The target is bacterial 4-hydroxy-tetrahydrodipicolinate reductase.

Target sequence: MSELSYAVIGKGKTGQHVVELLKAFKIEVFDSTHHATVDRLKKHDVAICFLPGGAFTDLVPTLLESGIAVVSGATGWEGREKLDQELKARKLTWVWGSNFALGMNVVKLCLEQLQKASKLTDSSYAIHEVHHIKKVDAPSGTALSWKEWLGENEVNITSERTGDVIGLHSLELKLPFEKITLTHEALDRKIFASGAIWAANKITQLKTTTTGLIPFDQLVAKELL

Starting nanobody, numbered sequentially along the chain: QWQLVESGGGLVQAGGSLRLSCTASGFTVSDYVMAWYRQTAGNEREWVAFIFPFGLRLYAKSVKGRFTISRDNAKNTVYLQMNSLKPEDTAVYYCATKEALGSYIDVITYWGQGTPVTVSS

Predicted starting complex, target first:
């Protein structure tokens, strides 16, 4: 089997990290000055897209016509169910996610177990998140995801902005006579590019047996089980 | 000068296991993409596994779940652990490293001498 050829779409920070990490492989980079056309996309095995939601939505028809497998990190777009149906009809396989950090998806599984502590005894859940001083939203999207993964429990979230911290999230779970803490820190933004490359490899191997739009967290969970 | 020396090949029964080793000199294995390829008689070399400097591991579909690439940075050595071997895995196995020269288009692959693996039924 020949090694994969990659289309990298978008020159944002994550897209540039994908290019850097794939420098020893066949890649073609697409942006506003080198457009992703059907003919150009067909030359590659998989596309990795880190685009704003609107730009991603505009590109979907071209990606579908090309028949390429897609890994997308775009957020803020709608119509996932309709896209899933279209992909199945065309026998195509795409992955999407809002967080391509492989370790964060392991954390998700841990949180899904930790949320069960309230079934056993009195439990209190608190999340503290720390990000760089330029981050304007609070709580972080990751902190809101952690709260969701903790199920029906009440969860207090506190936010801190300091320095150039990429992202630090801590759960404190207090039980009678004991405390559990779980912390995830993004040490380098390359974690998102790394996870996307991993996903690209996985979905090119699935495209003849699995079709549709696969959430990244589902893809990771299947690998761990 | 960059050198790659494979070892650990041999004859093994189907269902068995082998561990291949590749010791590098002239460069540090953790700085480059390290790879295993294999070649069956009359065919081009095919990719088996990659390990990236940052530790990401990629596998060809035909070996996923059976083969594991790893490295020991202290010994400057890359391994291929091959489990549940099949007669179709019979090939010469090559260790390789990939170097990008100046631009992302110019990539050179450096090869070891190869180590033969035969899987009998």
């Amino acid at each position: 089997m020949s090694e994969l050829s990659y289309a990298v779409i978008g020159k944002g920070k994550t897209g540039q990290h994908v290019v850097e990490l794939l420098k020893a492989f066949k890649i073609e980079v697409f942006d506003s000055t080198h457009h992703a056309t059907v003919d150009r996309l067909k030359k590659h095995d998989v596309a990795i897209c880190f685009l704003p939601g609107g730009a991603f939505t505009d590109l979907v028809p071209t990606l579908l016509e090309s028949g390429i497998a897609v890994v997308s990190g775009a957020t803020g777009w709608e119509g996932r169910e309709k896209l899933d149906q279209e992909l199945k009809a065309r026998k195509l396989t795409w992955v999407w996610g809002s967080n391509f950090a492989l370790g964060m998806n392991v954390v998700k599984l841990c949180l899904e177990q930790l949320q069960k502590a309230s079934k056993l005894t009195d439990s209190s859940y608190a999340i503290h998140e720390v990000h760089h001083i330029k981050k304007v939203d609070a709580p972080s999207g990751t902190a809101l995801s952690w709260k969701e993964w903790l199920g029906e429990n009440e969860v207090n979230i506190t936010s801190e902005r300091t320095g150039d911290v990429i992202g630090l999230h801590s759960l404190e779970l207090k039980l009678p006579f004991e405390k559990i803490t779980l912390t995830h820190e993004a040490l380098d933004r390359k974690i998102f590019a790394s996870g996307a490359i991993w996903a690209a490899n996985k979905i090119t191997q699935l495209k003849t047996t699995t079709t549709g739009l696969i959430p990244f967290d589902q893809l990771v969970a299947k690998e761990l089980l | 000068q960059w050198q790659l020396v494979e070892s650990g090949g041999g004859l093994v029964q189907a269902g068995g296991s082998l561990r291949l080793s590749c010791t590098a000199s002239g460069f540090t294995v953790s700085d480059y993409v390290m790879a295993w390829y294999r070649q069956t008689a009359g065919n081009e070399r095919e990719w088996v596994a990659f390990i990236f400097p940052f530790g990401l591991r990629l596998y060809a579909k035909s070996v996923k779940g059976r083969f594991t690439i790893s490295r020991d940075n202290a010994k400057n050595t890359v391994y291929l652990q091959m489990n549940s071997l099949k007669p179709e895995d019979t090939a010469v196995y090559y260790c390789a490293t990939k170097e990008a020269l100046g631009s992302y288009i110019d990539v050179i692959t450096y090869w070891g001498q190869g180590t033969p693996v035969t899987v009998s039924s």

All structures and binding outcomes here are computed predictions, not laboratory measurements.

The first trial makes the edit F54E in the binder's CDR2, where F54 rests against target residues L21 and S194. In the F54E variant, the binder's predicted hold on the target is weaker. No reliable pose emerges, so the new contacts are unknown. Trading an aromatic ring for a charge beside a leucine plausibly costs nonpolar contact, at least in this sequence context. The starting design remains the incumbent, the best so far and the basis for the next edit.

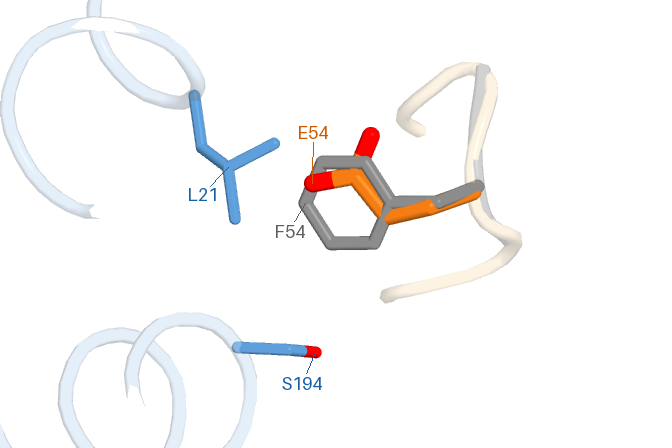
F54E is laid onto the earlier design's pose, with the old side chain in gray, the new one in orange, and target residues L21 and S194 in blue. Throughout, dashed lines are the polar contacts of just the one model drawn; the description keeps to bonds found in a majority of the models.

Trial 2 makes I105N in CDR3, where the isoleucine has no lasting contact with the target. Variant I105N behaves as a greatly improved binder in the prediction. N105 forms a hydrogen bond to the backbone of target I27, while binder F52 loses contact with target L22. I27 lies in a strand, and the likely explanation is that the amide satisfies an available backbone group, which a hydrocarbon side chain cannot do. I105N is carried forward.

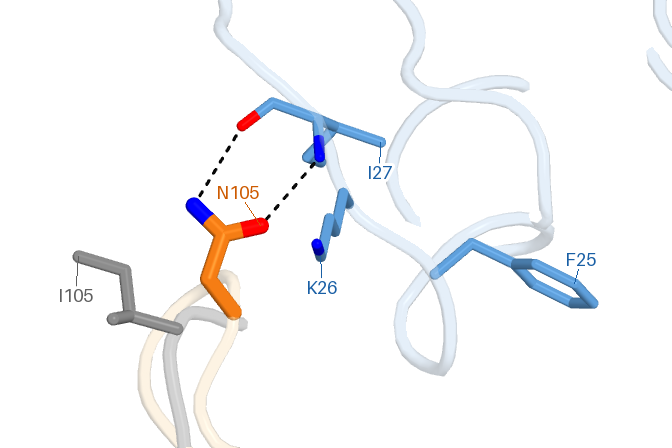
I105N is shown with target residues F25, K26 and I27.

Trial 3 makes F54D, replacing the ring that lies against target L21 and S194. Where F54D is made, the binder's predicted affinity falls steeply. The variant cannot be placed on the target with confidence. Aspartate holds its charge close to the backbone and probably offers L21 even less nonpolar surface than glutamate does. The incumbent stands.

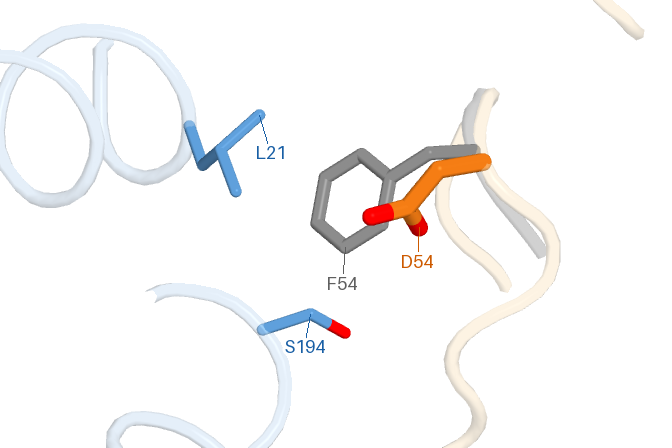
F54D is laid onto the earlier design's pose beside target L21 and S194.

Trial 4 makes E99V at a CDR3 position with no persistent target contact. In the E99V variant, the binder's modelled hold on the target is stronger. V99 has no regular partner either, although binder F52 regains its contact with target L22. The contacts at position 99 do not explain the gain; removing a charge or changing the loop's preferred shape may act indirectly. E99V joins I105N in the incumbent.

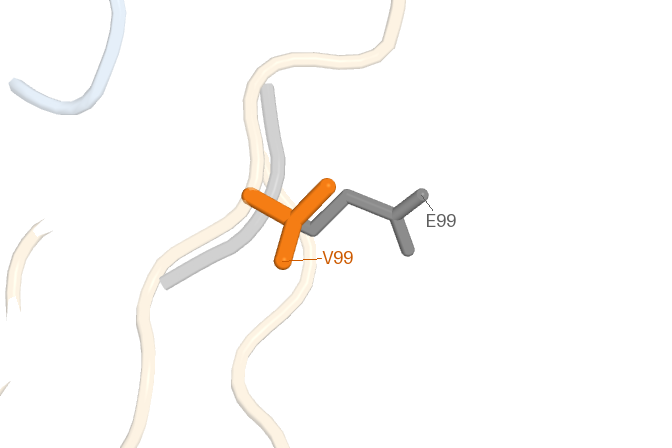
E99V is shown with no target residue near enough to draw.

Trial 5 makes F50R in CDR2, where F50 lies against target E3 and F25. Variant F50R is predicted to behave as a severely compromised binder. It yields no dependable pose. Although arginine could in principle pair with E3, the position also faces the ring of F25, and a charged group is probably a poor substitute for phenylalanine there. The edit is dropped.

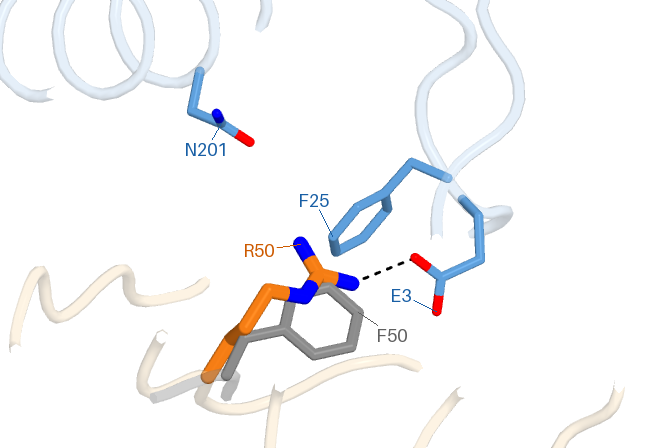
F50R is shown with target residues E3, F25 and N201.

Trial 6 makes L58Y in CDR2, where the leucine touches W198 and N201 on a target helix. Where L58Y is made, the binder's computed affinity drops sharply. Y58 keeps target N201, reaches target L4 and Q205, and hydrogen-bonds to target T204, but leaves W198. Binder V33 gains contact with target A24, and binder W47 bonds to the backbone of target S2, while binder E46 and K61 lose their bonds to the backbones of target M1 and Q205. The larger ring seems to shift the interface, and the added contacts apparently do not repay those lost. The incumbent keeps L58.

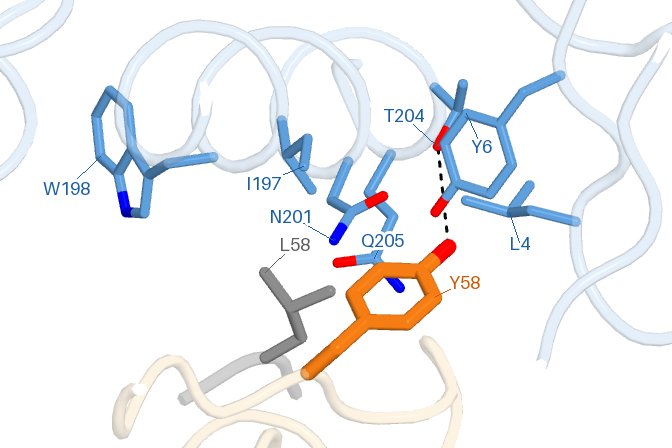
L58Y is shown among target residues including L4, W198, N201, T204 and Q205.

Trial 7 makes V33M in CDR1, where the valine sits against target F25. In the V33M variant, the binder's predicted hold on the target is much weaker. M33 still touches F25, but binder K98 no longer does. The bonds from binder E46 and K61 to the target backbone again disappear, although binder K64 gains one to target Q205. A longer side chain probably crowds the group of residues around F25, with effects that spread across the site. V33 is retained.

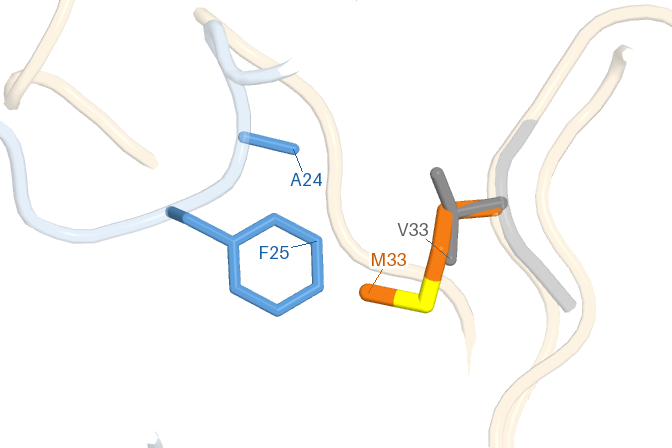
V33M is shown beside target A24 and F25.

Trial 8 makes N105K, replacing the CDR3 asparagine that bonds to the backbone of target I27. Variant N105K behaves as a compromised binder in the prediction. K105 only grazes I27, and the neighbouring binder residue Y104 loses contact with target V29. With both isoleucine and lysine faring worse than asparagine, the position appears to call for a short side chain with suitable hydrogen-bonding geometry. The incumbent keeps N105.

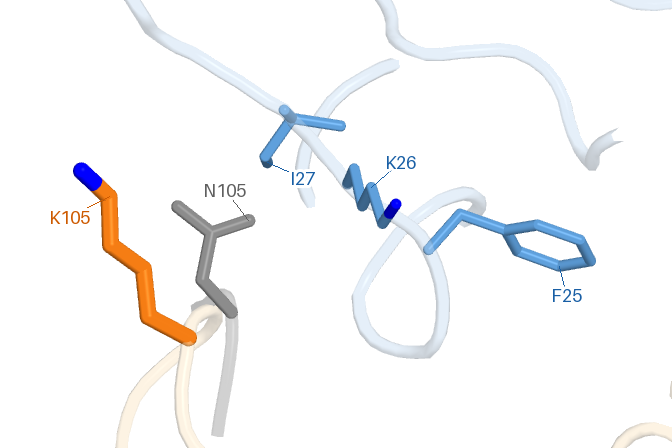
N105K is shown with target residues F25, K26 and I27.

Trial 9 makes A100L in CDR3, where the alanine touches target K23. Where A100L is made, the binder's expected affinity slips. L100 still meets K23, and binder V33 gains contact with target A24, so the contacts give no clear cause. Extra hydrophobic bulk may simply be awkward beside a charged loop residue. The edit is set aside.

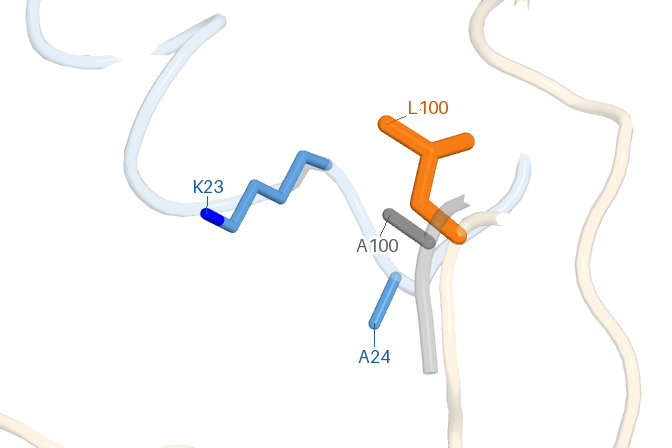
A100L is shown beside target K23 and A24.

Trial 10 makes Y59F in CDR2, where Y59 hydrogen-bonds through its own backbone to target Q205. In the Y59F variant, the binder's computed hold on the target is essentially unchanged. F59 makes the same bond. The edit removes only a side-chain hydroxyl, which a backbone interaction presumably does not need. With no clear gain, the incumbent keeps Y59.

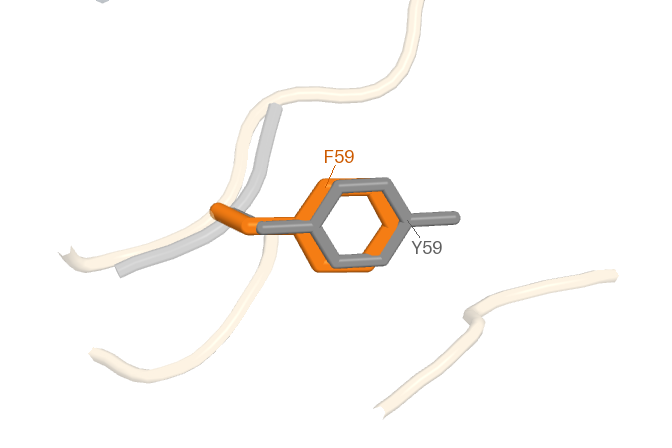
Y59F is shown with no target residue close enough to draw.

Trial 11 combines F54E in CDR2 with I108K in CDR3. In the incumbent, F54 rests on target L21 and S194, while I108 has no sustained contact with the target. Variant F54E/I108K is predicted to behave as an improved binder. E54 touches L21 but not S194, K108 finds no stable partner, and binder Y37 now presses against target E3.

These contacts do not readily explain the gain. Glutamate's methylene groups may preserve some nonpolar contact with L21, and the lysine may offset the added negative charge. However, I108K is not tested alone, and the unfavorable trial of F54E alone lacks I105N and E99V, so neither edit can take the credit. Both enter the incumbent.

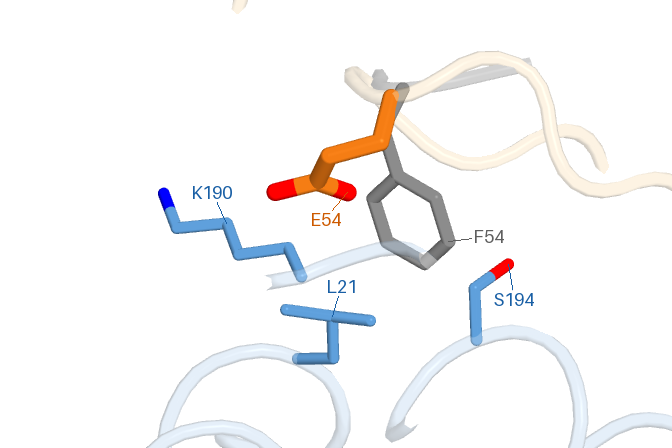
F54E is shown with target residues L21, K190 and S194.

Trial 12 combines F50R with A100E. Binder F50 lies against target E3 and F25, and binder A100 against target K23. Where F50R and A100E are made, the binder's predicted affinity falls sharply. No trustworthy pose results, so there is no evidence that E100 pairs with K23. Since F50R alone is very costly in trial 5, it could account for the loss, and the effect of A100E remains unknown. Neither edit is kept.

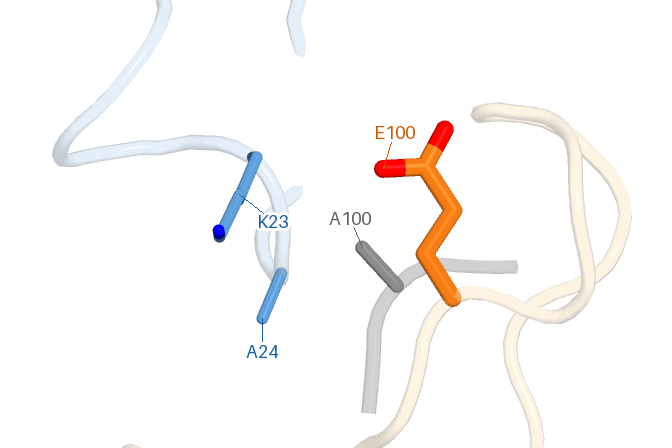
A100E is laid onto the earlier design's pose beside target K23 and A24.

Trial 13 makes Y59F in the present incumbent, where the backbone of Y59 still bonds to target Q205. In this Y59F variant, the binder's modelled hold on the target is about the same. The backbone bond persists, and binder E54 gains a salt bridge with target K190. The hydroxyl again seems dispensable, and the new ion pair brings no evident benefit, perhaps because water competes for both charges. The incumbent is unchanged.

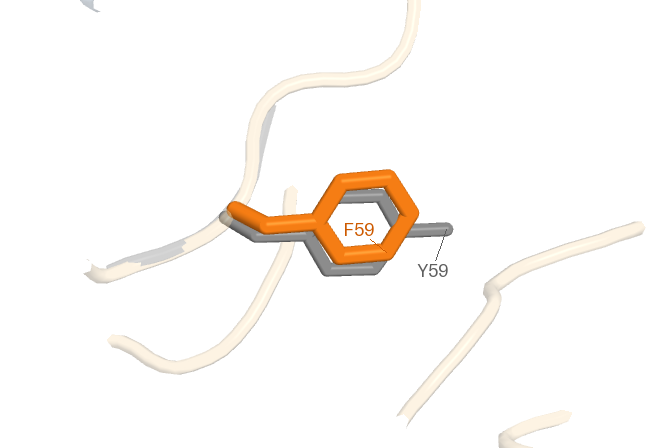
Y59F appears without target residues, none being near enough to draw.

Trial 14 makes K98S in CDR3. K98 forms a salt bridge with target E3, hydrogen-bonds to the backbone of target A24, and lies along target A24 and F25. Variant K98S behaves as a far poorer binder in the prediction, and its position on the target is uncertain. Lysine supplies both a charged tip and a long nonpolar stem, and the short, neutral serine can probably replace neither. K98 stays.

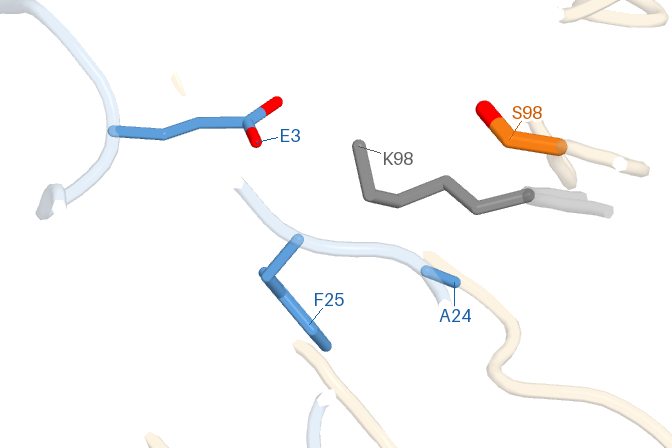
K98S is laid onto the earlier design's pose with target E3, A24 and F25.

Trial 15 makes L56F in CDR2, where the leucine nestles against I197 and W198 on the target helix. Where L56F is made, the binder's computed affinity drops steeply. F56 keeps both partners and adds target S194, and binder E54 pairs with target K190, but binder L58 loses target W198. The ring may displace its neighbour from the tryptophan. L58Y also loses that contact, which suggests that it matters more than those gained. The incumbent keeps L56.

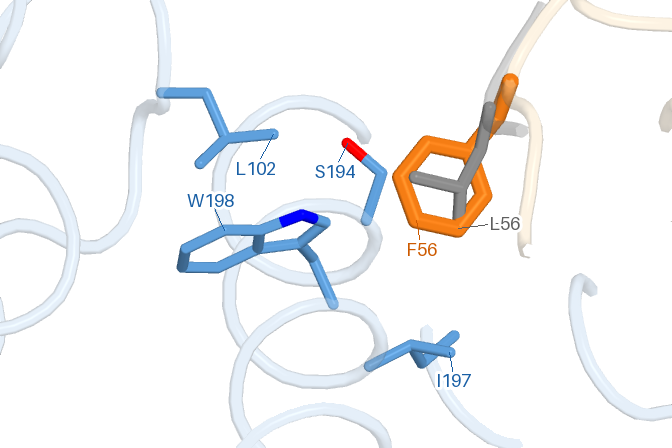
L56F is shown with target residues L102, S194, I197 and W198.

Trial 16 makes F50M, replacing the CDR2 ring that touches target E3 and F25. In the F50M variant, the binder's predicted hold on the target is much weaker. M50 retains only F25. Binder Y37 and W47 also cease to press against E3, although binder K98 begins to. Since both arginine and the nonpolar methionine fare badly here, the flat, rigid ring probably helps to organize the surface around E3. The edit is dropped.

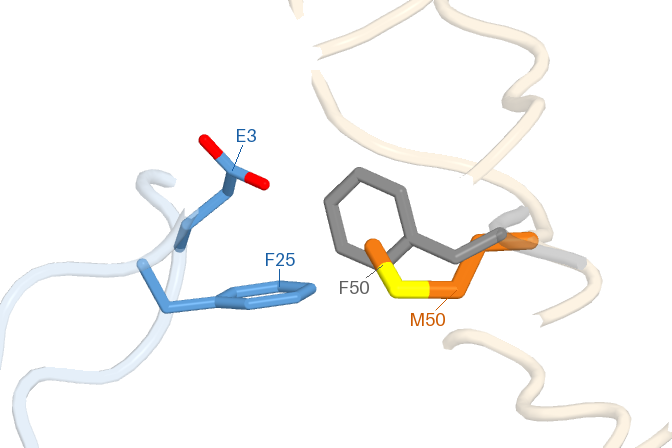
F50M is shown beside target E3 and F25.

The best design overall is the incumbent from trial 11, which carries F54E, E99V, I105N and I108K. It is predicted to bind far better than the starting design, and its interface is modelled with confidence.

Final sequence: QWQLVESGGGLVQAGGSLRLSCTASGFTVSDYVMAWYRQTAGNEREWVAFIFPEGLRLYAKSVKGRFTISRDNAKNTVYLQMNSLKPEDTAVYYCATKVALGSYNDVKTYWGQGTPVTVSS

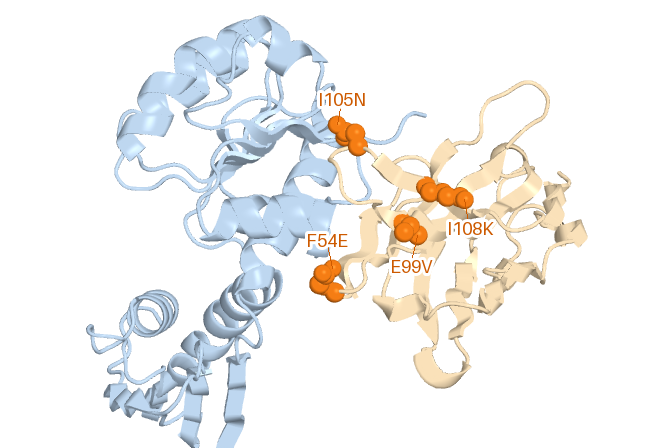
The whole final complex is shown with the target in pale blue, the binder in pale orange, and the side chains that differ from the start as orange spheres.

The predictions favor a binder that fits closely around target E3 and F25. That means an aromatic ring at binder position 50, a compact valine at 33, and a lysine at 98 to join E3 with the loop bearing F25, supported by binder Y37, W47 and F52. Nearby, they favor asparagine at binder position 105 to bond with the backbone of target I27, alongside binder Y104, and a small alanine at 100 against target K23.

Along the target helix bearing I197 and W198, the predictions favor leucines at binder positions 56 and 58. Binder K61 bonds to the backbone of target Q205, and position 59, which uses its own backbone, accepts tyrosine or phenylalanine. Valine is preferred to glutamate at binder position 99 despite having no lasting contact. Glutamate at 54 is supported only in the company of V99, N105 and K108. The changes to avoid are added bulk at binder positions 33, 56, 58 and 100, aspartate at 54, and loss of the ring at 50, the lysine at 98 or the amide at 105.